Side-chain substitutions in an antibody Fv against a plasmid stabilization protein

The target was a bacterial plasmid stabilization protein, possibly a single domain of it. The site combined helical surface with neighbouring strands and loops, and presented both hydrophobic and charged side chains.

Target sequence: MAQVRITDWCKSQKIPRLPTAMLPGFLKKLELLASDPFYGKPLRRDLARYRSVRLGRYRIVYRYQAETDTVWIVTVGIRKAGSRQDVYRELGRLLGGS

Starting Fv: VH: EVQLVQSGAEVKKPGASVKVSCKASGFTYLFSTFHWVRQRPGQGLEWIGWIIIYSGRTMFDPKFQGKARITVDASISTAYLELSRLRSDDTAVYYCSRGGFNYWGQGTLVTVSS VL: AVVMTQTPLSLPVTLGQPASISCKSSQSLLDNGGNLLVNWFQQRPGQSPKRLIYLGSDRLSGVPDRFSGSGSGTDFTLKISRVEAEDLGVYYCWQQLRGRITFGQGTKLEIK

The two are predicted to dock like this:
Amino acid sequence: MAQVRITDWCKSQKIPRLPTAMLPGFLKKLELLASDPFYGKPLRRDLARYRSVRLGRYRIVYRYQAETDTVWIVTVGIRKAGSRQDVYRELGRLLGGS
Amino acid sequence: EVQLVQSGAEVKKPGASVKVSCKASGFTYLFSTFHWVRQRPGQGLEWIGWIIIYSGRTMFDPKFQGKARITVDASISTAYLELSRLRSDDTAVYYCSRGGFNYWGQGTLVTVSS
Amino acid sequence: AVVMTQTPLSLPVTLGQPASISCKSSQSLLDNGGNLLVNWFQQRPGQSPKRLIYLGSDRLSGVPDRFSGSGSGTDFTLKISRVEAEDLGVYYCWQQLRGRITFGQGTKLEIK
């Protein structure tokens, strides 16, 4: 059973861009992750430390930190396979650029 | 520093109720939970249930459904376990836990005897 | 409800020798990514339980590398490569699918 936190980057760069109509569903998914941190599907390759949860066409991407039992929400974005705007491709660019 | 401090030992008669408290310090997170777990003498661990502080939503192991009640007073960071219709086999040490079982209270002995 | 069954319930050991504890679940704990959703506790005498392993094989920070977890679907194993005196106590496997917690019965690790 985890606590759920949102990274500062996600709060400033992604949450404001989430449509207001999606916020209730977003919060319900965060509550679900607090009760079931491994609910999300594990991601592959360079994103293997991350998991995702579906919110309509959006994906909530997170990682689990065992020492503090914390689910860190790192981004939320649209799933568009093959697109530069794809949430997983965007995350890969951000991690590679850091 | 993260700390969970539980209320003191209780002695009860069969049929009574008991309410155990667990005060947390060093926790400030939006979606976090309290667990209650018991350990009967010479026995293993039994999960009772959890509460999510933000929403008050609970979940229980089926054998405690209707017997256990878990509540929280967020203003003082305190969770409560209430057990009703106590029987002698409810004699156990009752633990609260947070942080996915990373943090445990010291335990509260509840003794049920005539 | 997911039932977790441990064997043996008591495991006599000699210090410096390996130990192995088995745990079985009543349903698969393998997720779609190949992760084992099984956890292990250590409870030393008179102490609260301590997390050792999550996701079947991942050690918590500060857990010695002589502890290892493995398994498949419904069969899981905790191994201690060389038992030390501080390792004596009770070990529990446990799971948290859909927010419901169940524990194995525990395996007491004690000196022969």

Nothing was tested at the bench: all structures and effects on binding were computed predictions. H: and L: mark the binder's heavy and light chains, and unprefixed residues belong to the target. Numbering runs sequentially along each chain, not by an antibody scheme. Each variant was compared with the parent sequence, meaning the best design up to that point.

Variant 1. L:Tyr54→Asn replaced a framework aromatic that lay against target Tyr64 and Ala66. Predicted binding after the substitution was sharply reduced, and the parent was kept. The complex could not be modelled reliably. A short amide probably could not cover the nonpolar surface that the ring had covered.

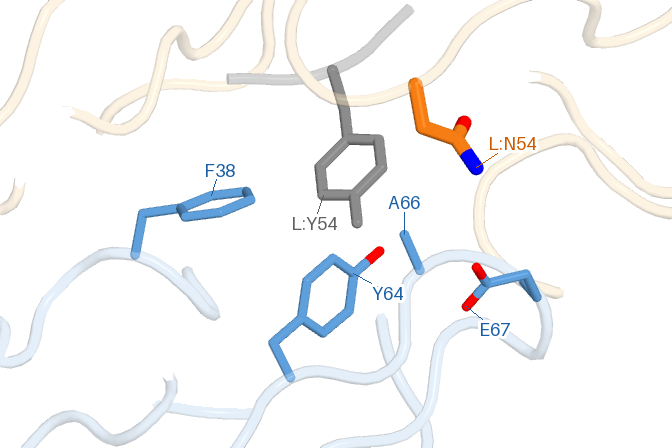
L:Tyr54→Asn near target Phe38, Tyr64, Ala66 and Glu67, with the old side chain gray, the new one orange and target residues blue. Throughout, dashed lines are the polar contacts of just the one model drawn; the text counts only contacts that most of the models share.

Variant 2. H:His35→Tyr changed a CDR-H1 residue that touched target Met1. The mutant's computed binding was diminished, so the parent stood. No dependable binding arrangement emerged, leaving crowding by the larger ring as only a possible explanation.

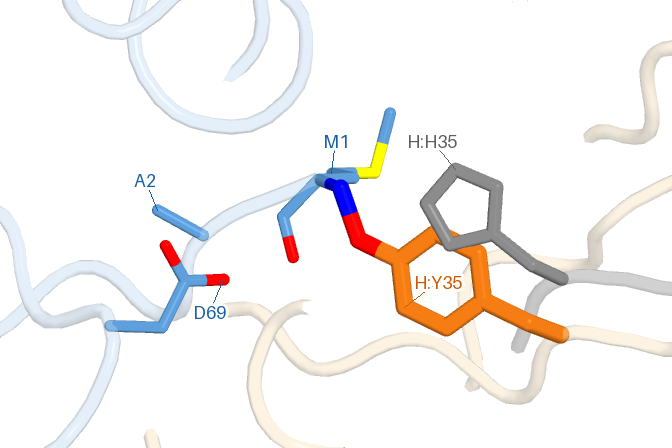
H:His35→Tyr beside target Met1, Ala2 and Asp69.

Variant 3. L:Tyr54→Asp put a carboxylate in place of the ring that met target Tyr64 and Ala66. The variant showed far poorer predicted binding and was dropped. Its placement on the target was uncertain. Like Asn, Asp lacks a broad nonpolar face, and burying its charge may have added a penalty.

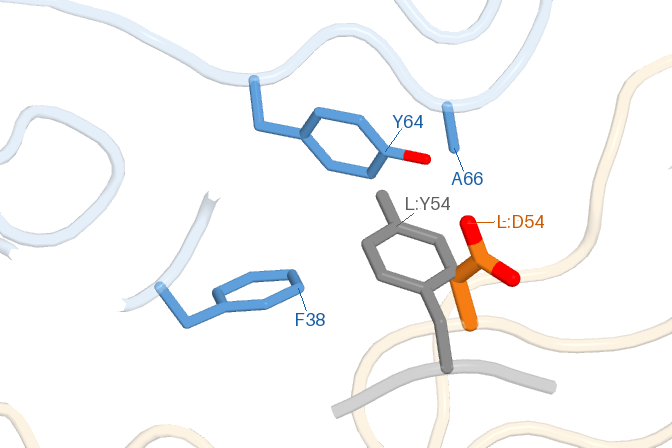
L:Tyr54→Asp with target Phe38, Tyr64 and Ala66.

Variant 4. L:Leu60→Ile altered a CDR-L2 side chain resting on target Ala66. The likely result was no change in binding, and the parent remained. Ile touched the same alanine, suggesting that this small hydrophobic contact tolerated either branching pattern.

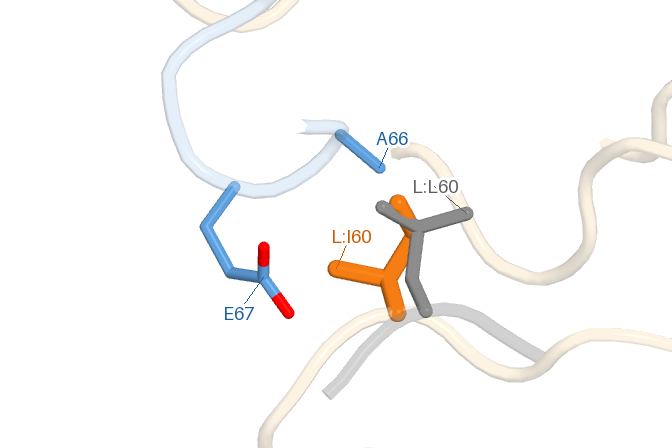
L:Leu60→Ile next to target Ala66 and Glu67.

Variant 5. H:Asn102→Glu replaced a CDR-H3 amide that hydrogen-bonded to the backbone of target Ala66 and Glu67. Carrying it, the binder was predicted to be severely impaired relative to the parent, which was retained. No trustworthy complex was obtained. Glu cannot donate hydrogen bonds as Asn does, and its charge was probably unwelcome near target Glu67 and Asp69.

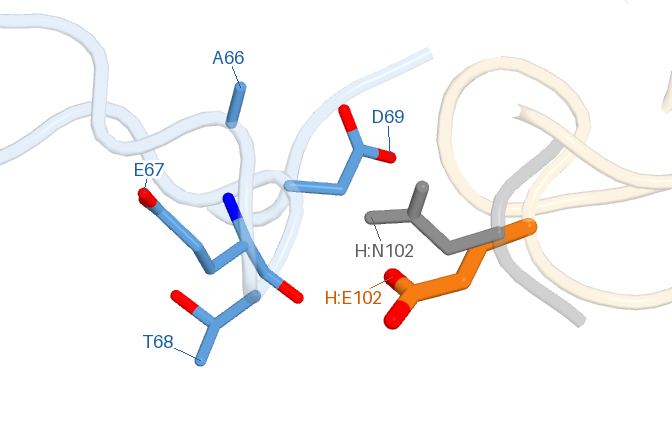
H:Asn102→Glu among target Ala66, Glu67, Thr68 and Asp69.

Variant 6. L:Asn35→Asp charged a CDR-L1 residue that only grazed target Pro42 and Arg51. Modelled binding afterwards was essentially unchanged, and the substitution was not adopted. Asp formed a salt bridge with target Arg51, while H:Phe31 gained contact with target Leu27. The ion pair may have barely repaid the cost of shedding water, especially as L:Asp31 already engaged that arginine.

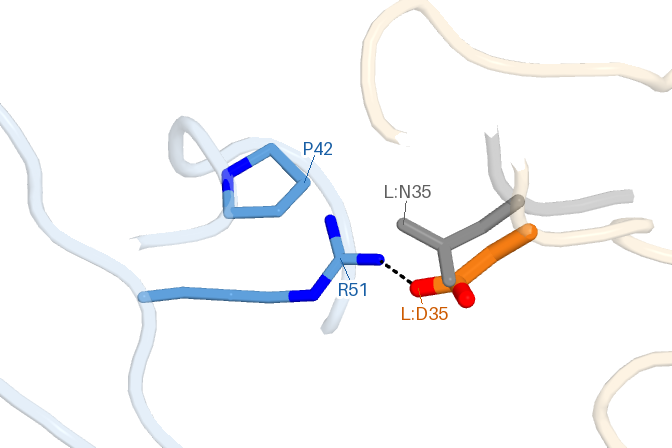
L:Asn35→Asp near target Pro42 and Arg51.

Variant 7. H:Tyr54→Arg changed a CDR-H2 residue that had no persistent contact with the target. The mutant's predicted binding was enhanced, and it became the parent sequence. Arg merely brushed target Leu27, and H:Asn102 gained contact with target Asp69. These contacts explained little, although a positive charge near acidic target Glu31 may have helped.

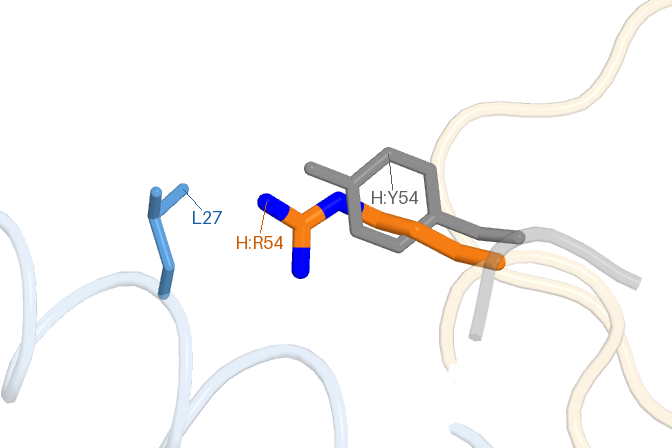
H:Tyr54→Arg alongside target Leu27.

Variant 8. H:Ile52→Asn made polar a CDR-H2 side chain that leaned on target Glu31. The variant showed poorer computed binding and was set aside. Asn touched target Met1 instead, and H:Thr33 gained a hydrogen bond to the Met1 backbone. Meanwhile L:Leu60 and L:Ser61 lost their packing against target Ala66 and Glu67. Giving up the Glu31 contact may have shifted the whole Fv.

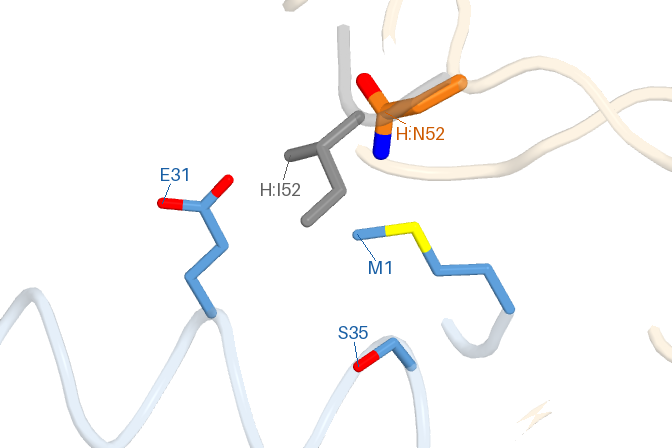
H:Ile52→Asn with target Met1, Glu31 and Ser35.

Variant 9. H:Ile52→Leu exchanged the same Glu31-contacting residue for its isomer. Binding was likely better, and this became the parent. Leu stayed against target Glu31, and the backbone of H:Ser55 gained a hydrogen bond to that residue. L:Asp31 lost contact with target Pro42, and L:Arg98 lost its backbone hydrogen bond to target Asp36. CDR-H2 may have settled more snugly on the helix, but the mixed changes left the cause unclear.

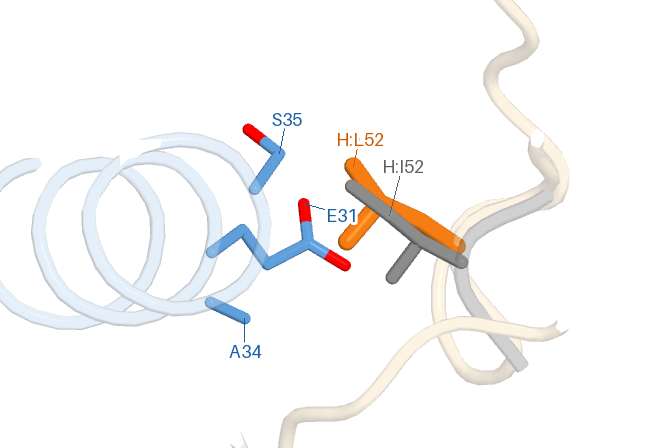
H:Ile52→Leu beside target Glu31, Ala34 and Ser35.

Variant 10. H:Phe31→Tyr added a hydroxyl to a CDR-H1 ring nestled among target Val4, Leu27, Leu30 and Glu31, at a position whose backbone bonded to that of Val4. With it, the binder was predicted to be impaired, and the parent was kept. Tyr preserved everything except the Leu27 contact. The hydroxyl probably fitted poorly in this largely hydrophobic patch.

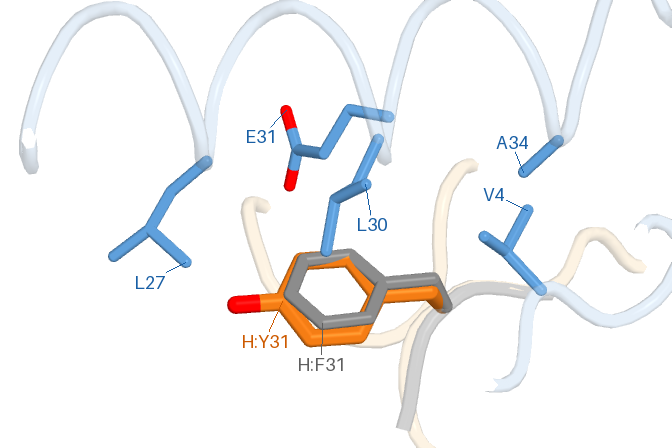
H:Phe31→Tyr among target Val4, Leu27, Leu30, Glu31 and Ala34.

Variant 11. H:Leu52→Thr placed a smaller, hydroxyl-bearing residue where Leu met target Glu31. Predicted binding was about unchanged, so Leu stayed. Thr both touched Glu31 and hydrogen-bonded to it, and H:Thr33 gained contact with target Ala34. The polar bond perhaps offset the lost bulk. Unlike Asn, Thr kept hold of the glutamate, which seemed to matter more than being strictly hydrophobic.

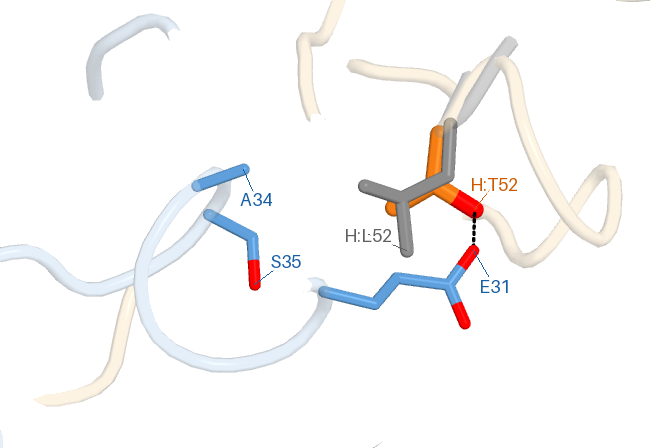
H:Leu52→Thr next to target Glu31, Ala34 and Ser35.

Variant 12. L:Gly99→Ile added a branched side chain in CDR-L3, where glycine lightly skimmed target Met1, Ser35 and Asp36. The mutant's modelled binding was greatly diminished, and it was discarded. No reliable placement was found. There may have been no room for Ile, or the loop may have needed backbone angles that only glycine adopts easily.

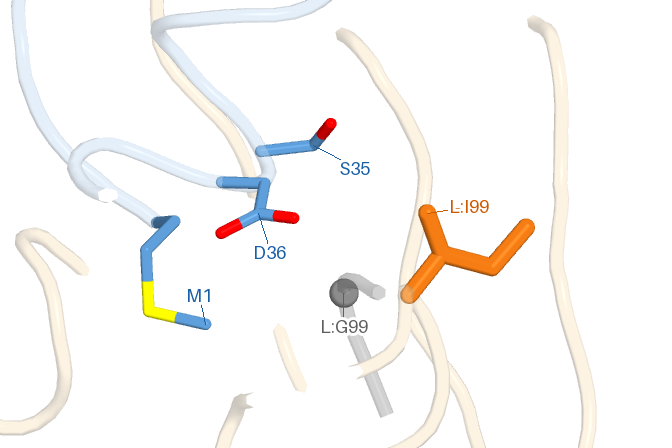
L:Gly99→Ile near target Met1, Ser35 and Asp36.

Variant 13. H:Phe31→Met put a flexible chain in place of the ring contacting target Val4, Leu27, Leu30 and Glu31. The variant showed poorer predicted binding, and Phe was retained. Met kept the backbone hydrogen bond and the other contacts but, like Tyr, lost Leu27. Hydrophobicity alone was apparently insufficient, and the shape of Phe seemed to matter.

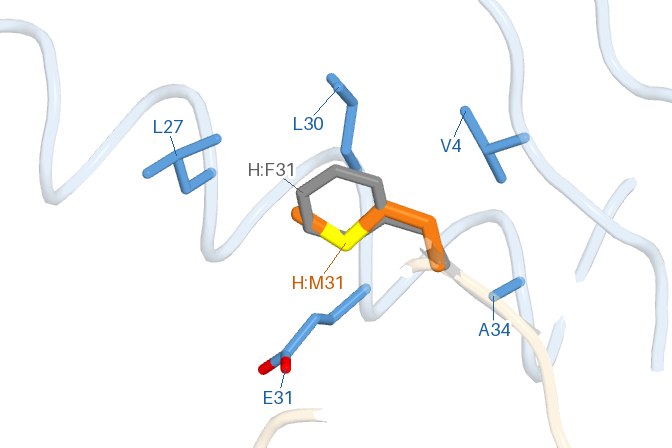
H:Phe31→Met with target Val4, Leu27, Leu30, Glu31 and Ala34.

Variant 14. H:Ser32→Arg enlarged a CDR-H1 residue lying against target Gln3. Binding was likely worse, and the parent stood. Arg kept that contact and added a hydrogen bond to Gln3, and L:Asp31 regained target Pro42. However, L:Gln96 lost a hydrogen bond to the backbone of target Met1. The bulky side chain may have disturbed the target's N-terminus at a cost exceeding its gains.

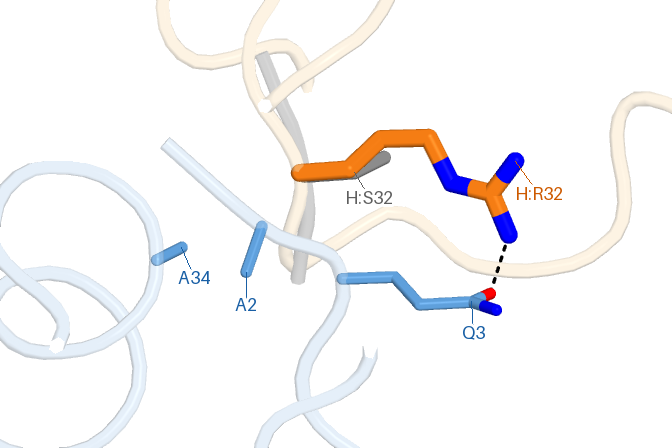
H:Ser32→Arg beside target Ala2, Gln3 and Ala34.

Variant 15. H:Gly100→Leu added a side chain in CDR-H3, where the backbone hydrogen-bonded to target Asp69 and to the backbone of target Met1. Carrying it, the binder was predicted to be improved, and it became the parent. Leu settled against target Pro37 and Tyr64 and kept the Asp69 bond, while L:Arg98 recovered its bond to target Asp36. Target Met1 lost its interactions with this position, H:Trp50 and L:Gln96. Covering the nonpolar proline and tyrosine rings was probably worth more than holding the chain end.

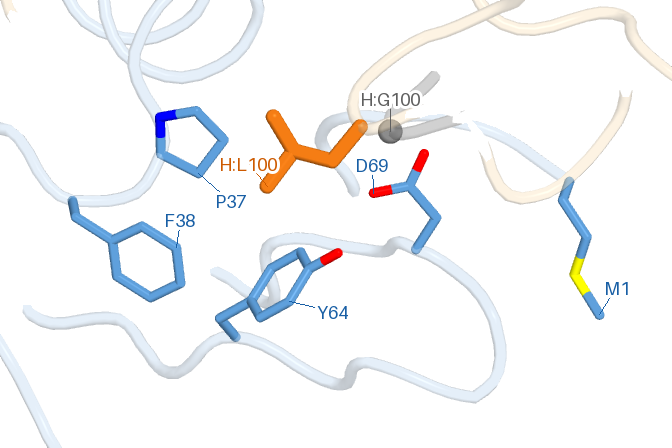
H:Gly100→Leu among target Met1, Pro37, Phe38, Tyr64 and Asp69.

Variant 16. L:Tyr54→Ser shrank the framework residue that covered target Tyr64 and Ala66. Computed binding after the substitution was drastically reduced, so Tyr remained. Ser scarcely reached Ala66. H:Leu100 lost target Pro37 and Tyr64, and H:Arg54 lost target Leu27, although H:Leu52 now touched target Ser35 and L:Asn32 touched target Pro42. Together with Asn and Asp, this suggested that the ring helped seat the entire Fv.

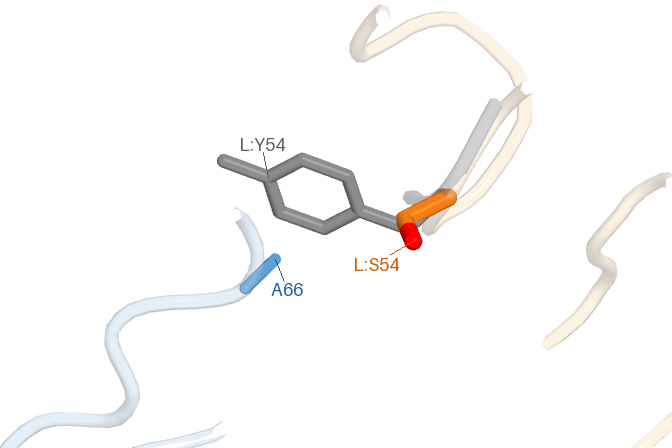
L:Tyr54→Ser near target Ala66, with the old binder superimposed on the new pose.

Variant 17. L:Asp31→Glu lengthened a CDR-L1 acid that touched target Pro42 and formed a salt bridge with target Arg51. The mutant's predicted binding was preserved, and the parent was kept. Glu made the same interactions, presumably because the flexible arginine could accommodate either length.

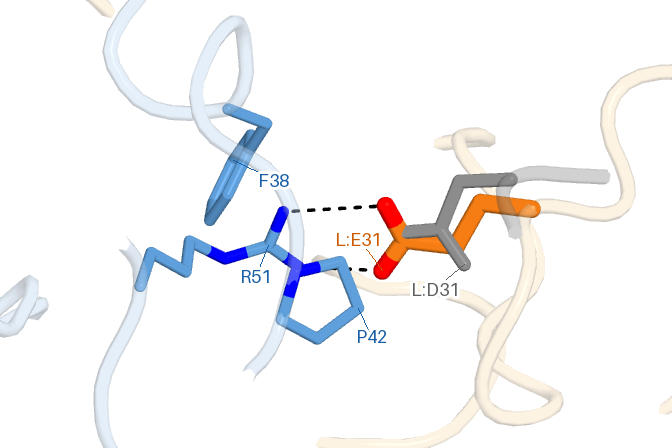
L:Asp31→Glu with target Phe38, Pro42 and Arg51.

The best design was variant 15, carrying H:Ile52→Leu + H:Tyr54→Arg + H:Gly100→Leu. It was predicted to bind far better than the starting Fv, with a confidently modelled interface. In that model, H:Arg54 lay along target Leu27 and Glu31 and formed a salt bridge with the latter.

Final Fv: VH: EVQLVQSGAEVKKPGASVKVSCKASGFTYLFSTFHWVRQRPGQGLEWIGWILIRSGRTMFDPKFQGKARITVDASISTAYLELSRLRSDDTAVYYCSRGLFNYWGQGTLVTVSS VL: AVVMTQTPLSLPVTLGQPASISCKSSQSLLDNGGNLLVNWFQQRPGQSPKRLIYLGSDRLSGVPDRFSGSGSGTDFTLKISRVEAEDLGVYYCWQQLRGRITFGQGTKLEIK

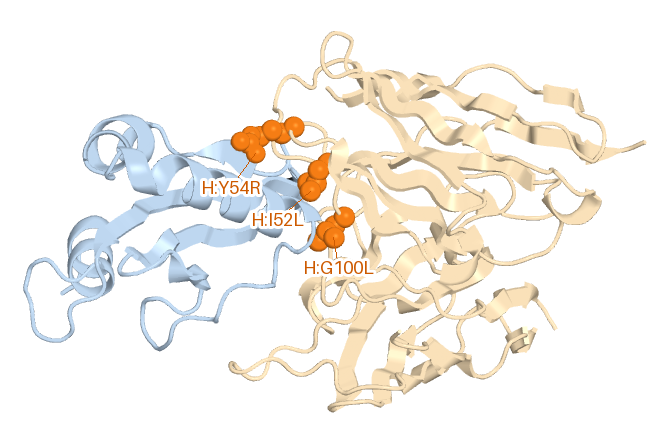
The final complex, with the target pale blue, the binder pale orange and side chains that differ from the start as orange spheres.

For this target, the predictions favored well-fitted hydrophobic contacts in two places. The patch formed by target Val4, Leu27 and Leu30 preferred Phe at H:31 over Tyr or Met. The surface around target Pro37, Tyr64 and Ala66 suited Leu at H:100 and Tyr at L:54, with Leu or Ile at L:60. Nearby, L:Leu37 and L:Leu55 covered target Phe38, though neither was varied.

Among polar contacts, the predictions favored surrounding target Glu31 with Leu or Thr at H:52, Arg at H:54 and hydrogen bonds from H:Ser55. They also favored the neutral donor Asn at H:102, facing the backbone of target Ala66 and Glu67, and either acid at L:31 opposite target Arg51. They disfavored small polar residues at L:54, Asn at H:52, Glu at H:102, and the bulkier replacements tried at H:32, H:35 and L:99. An added hydrogen bond or salt bridge did not by itself ensure better predicted binding.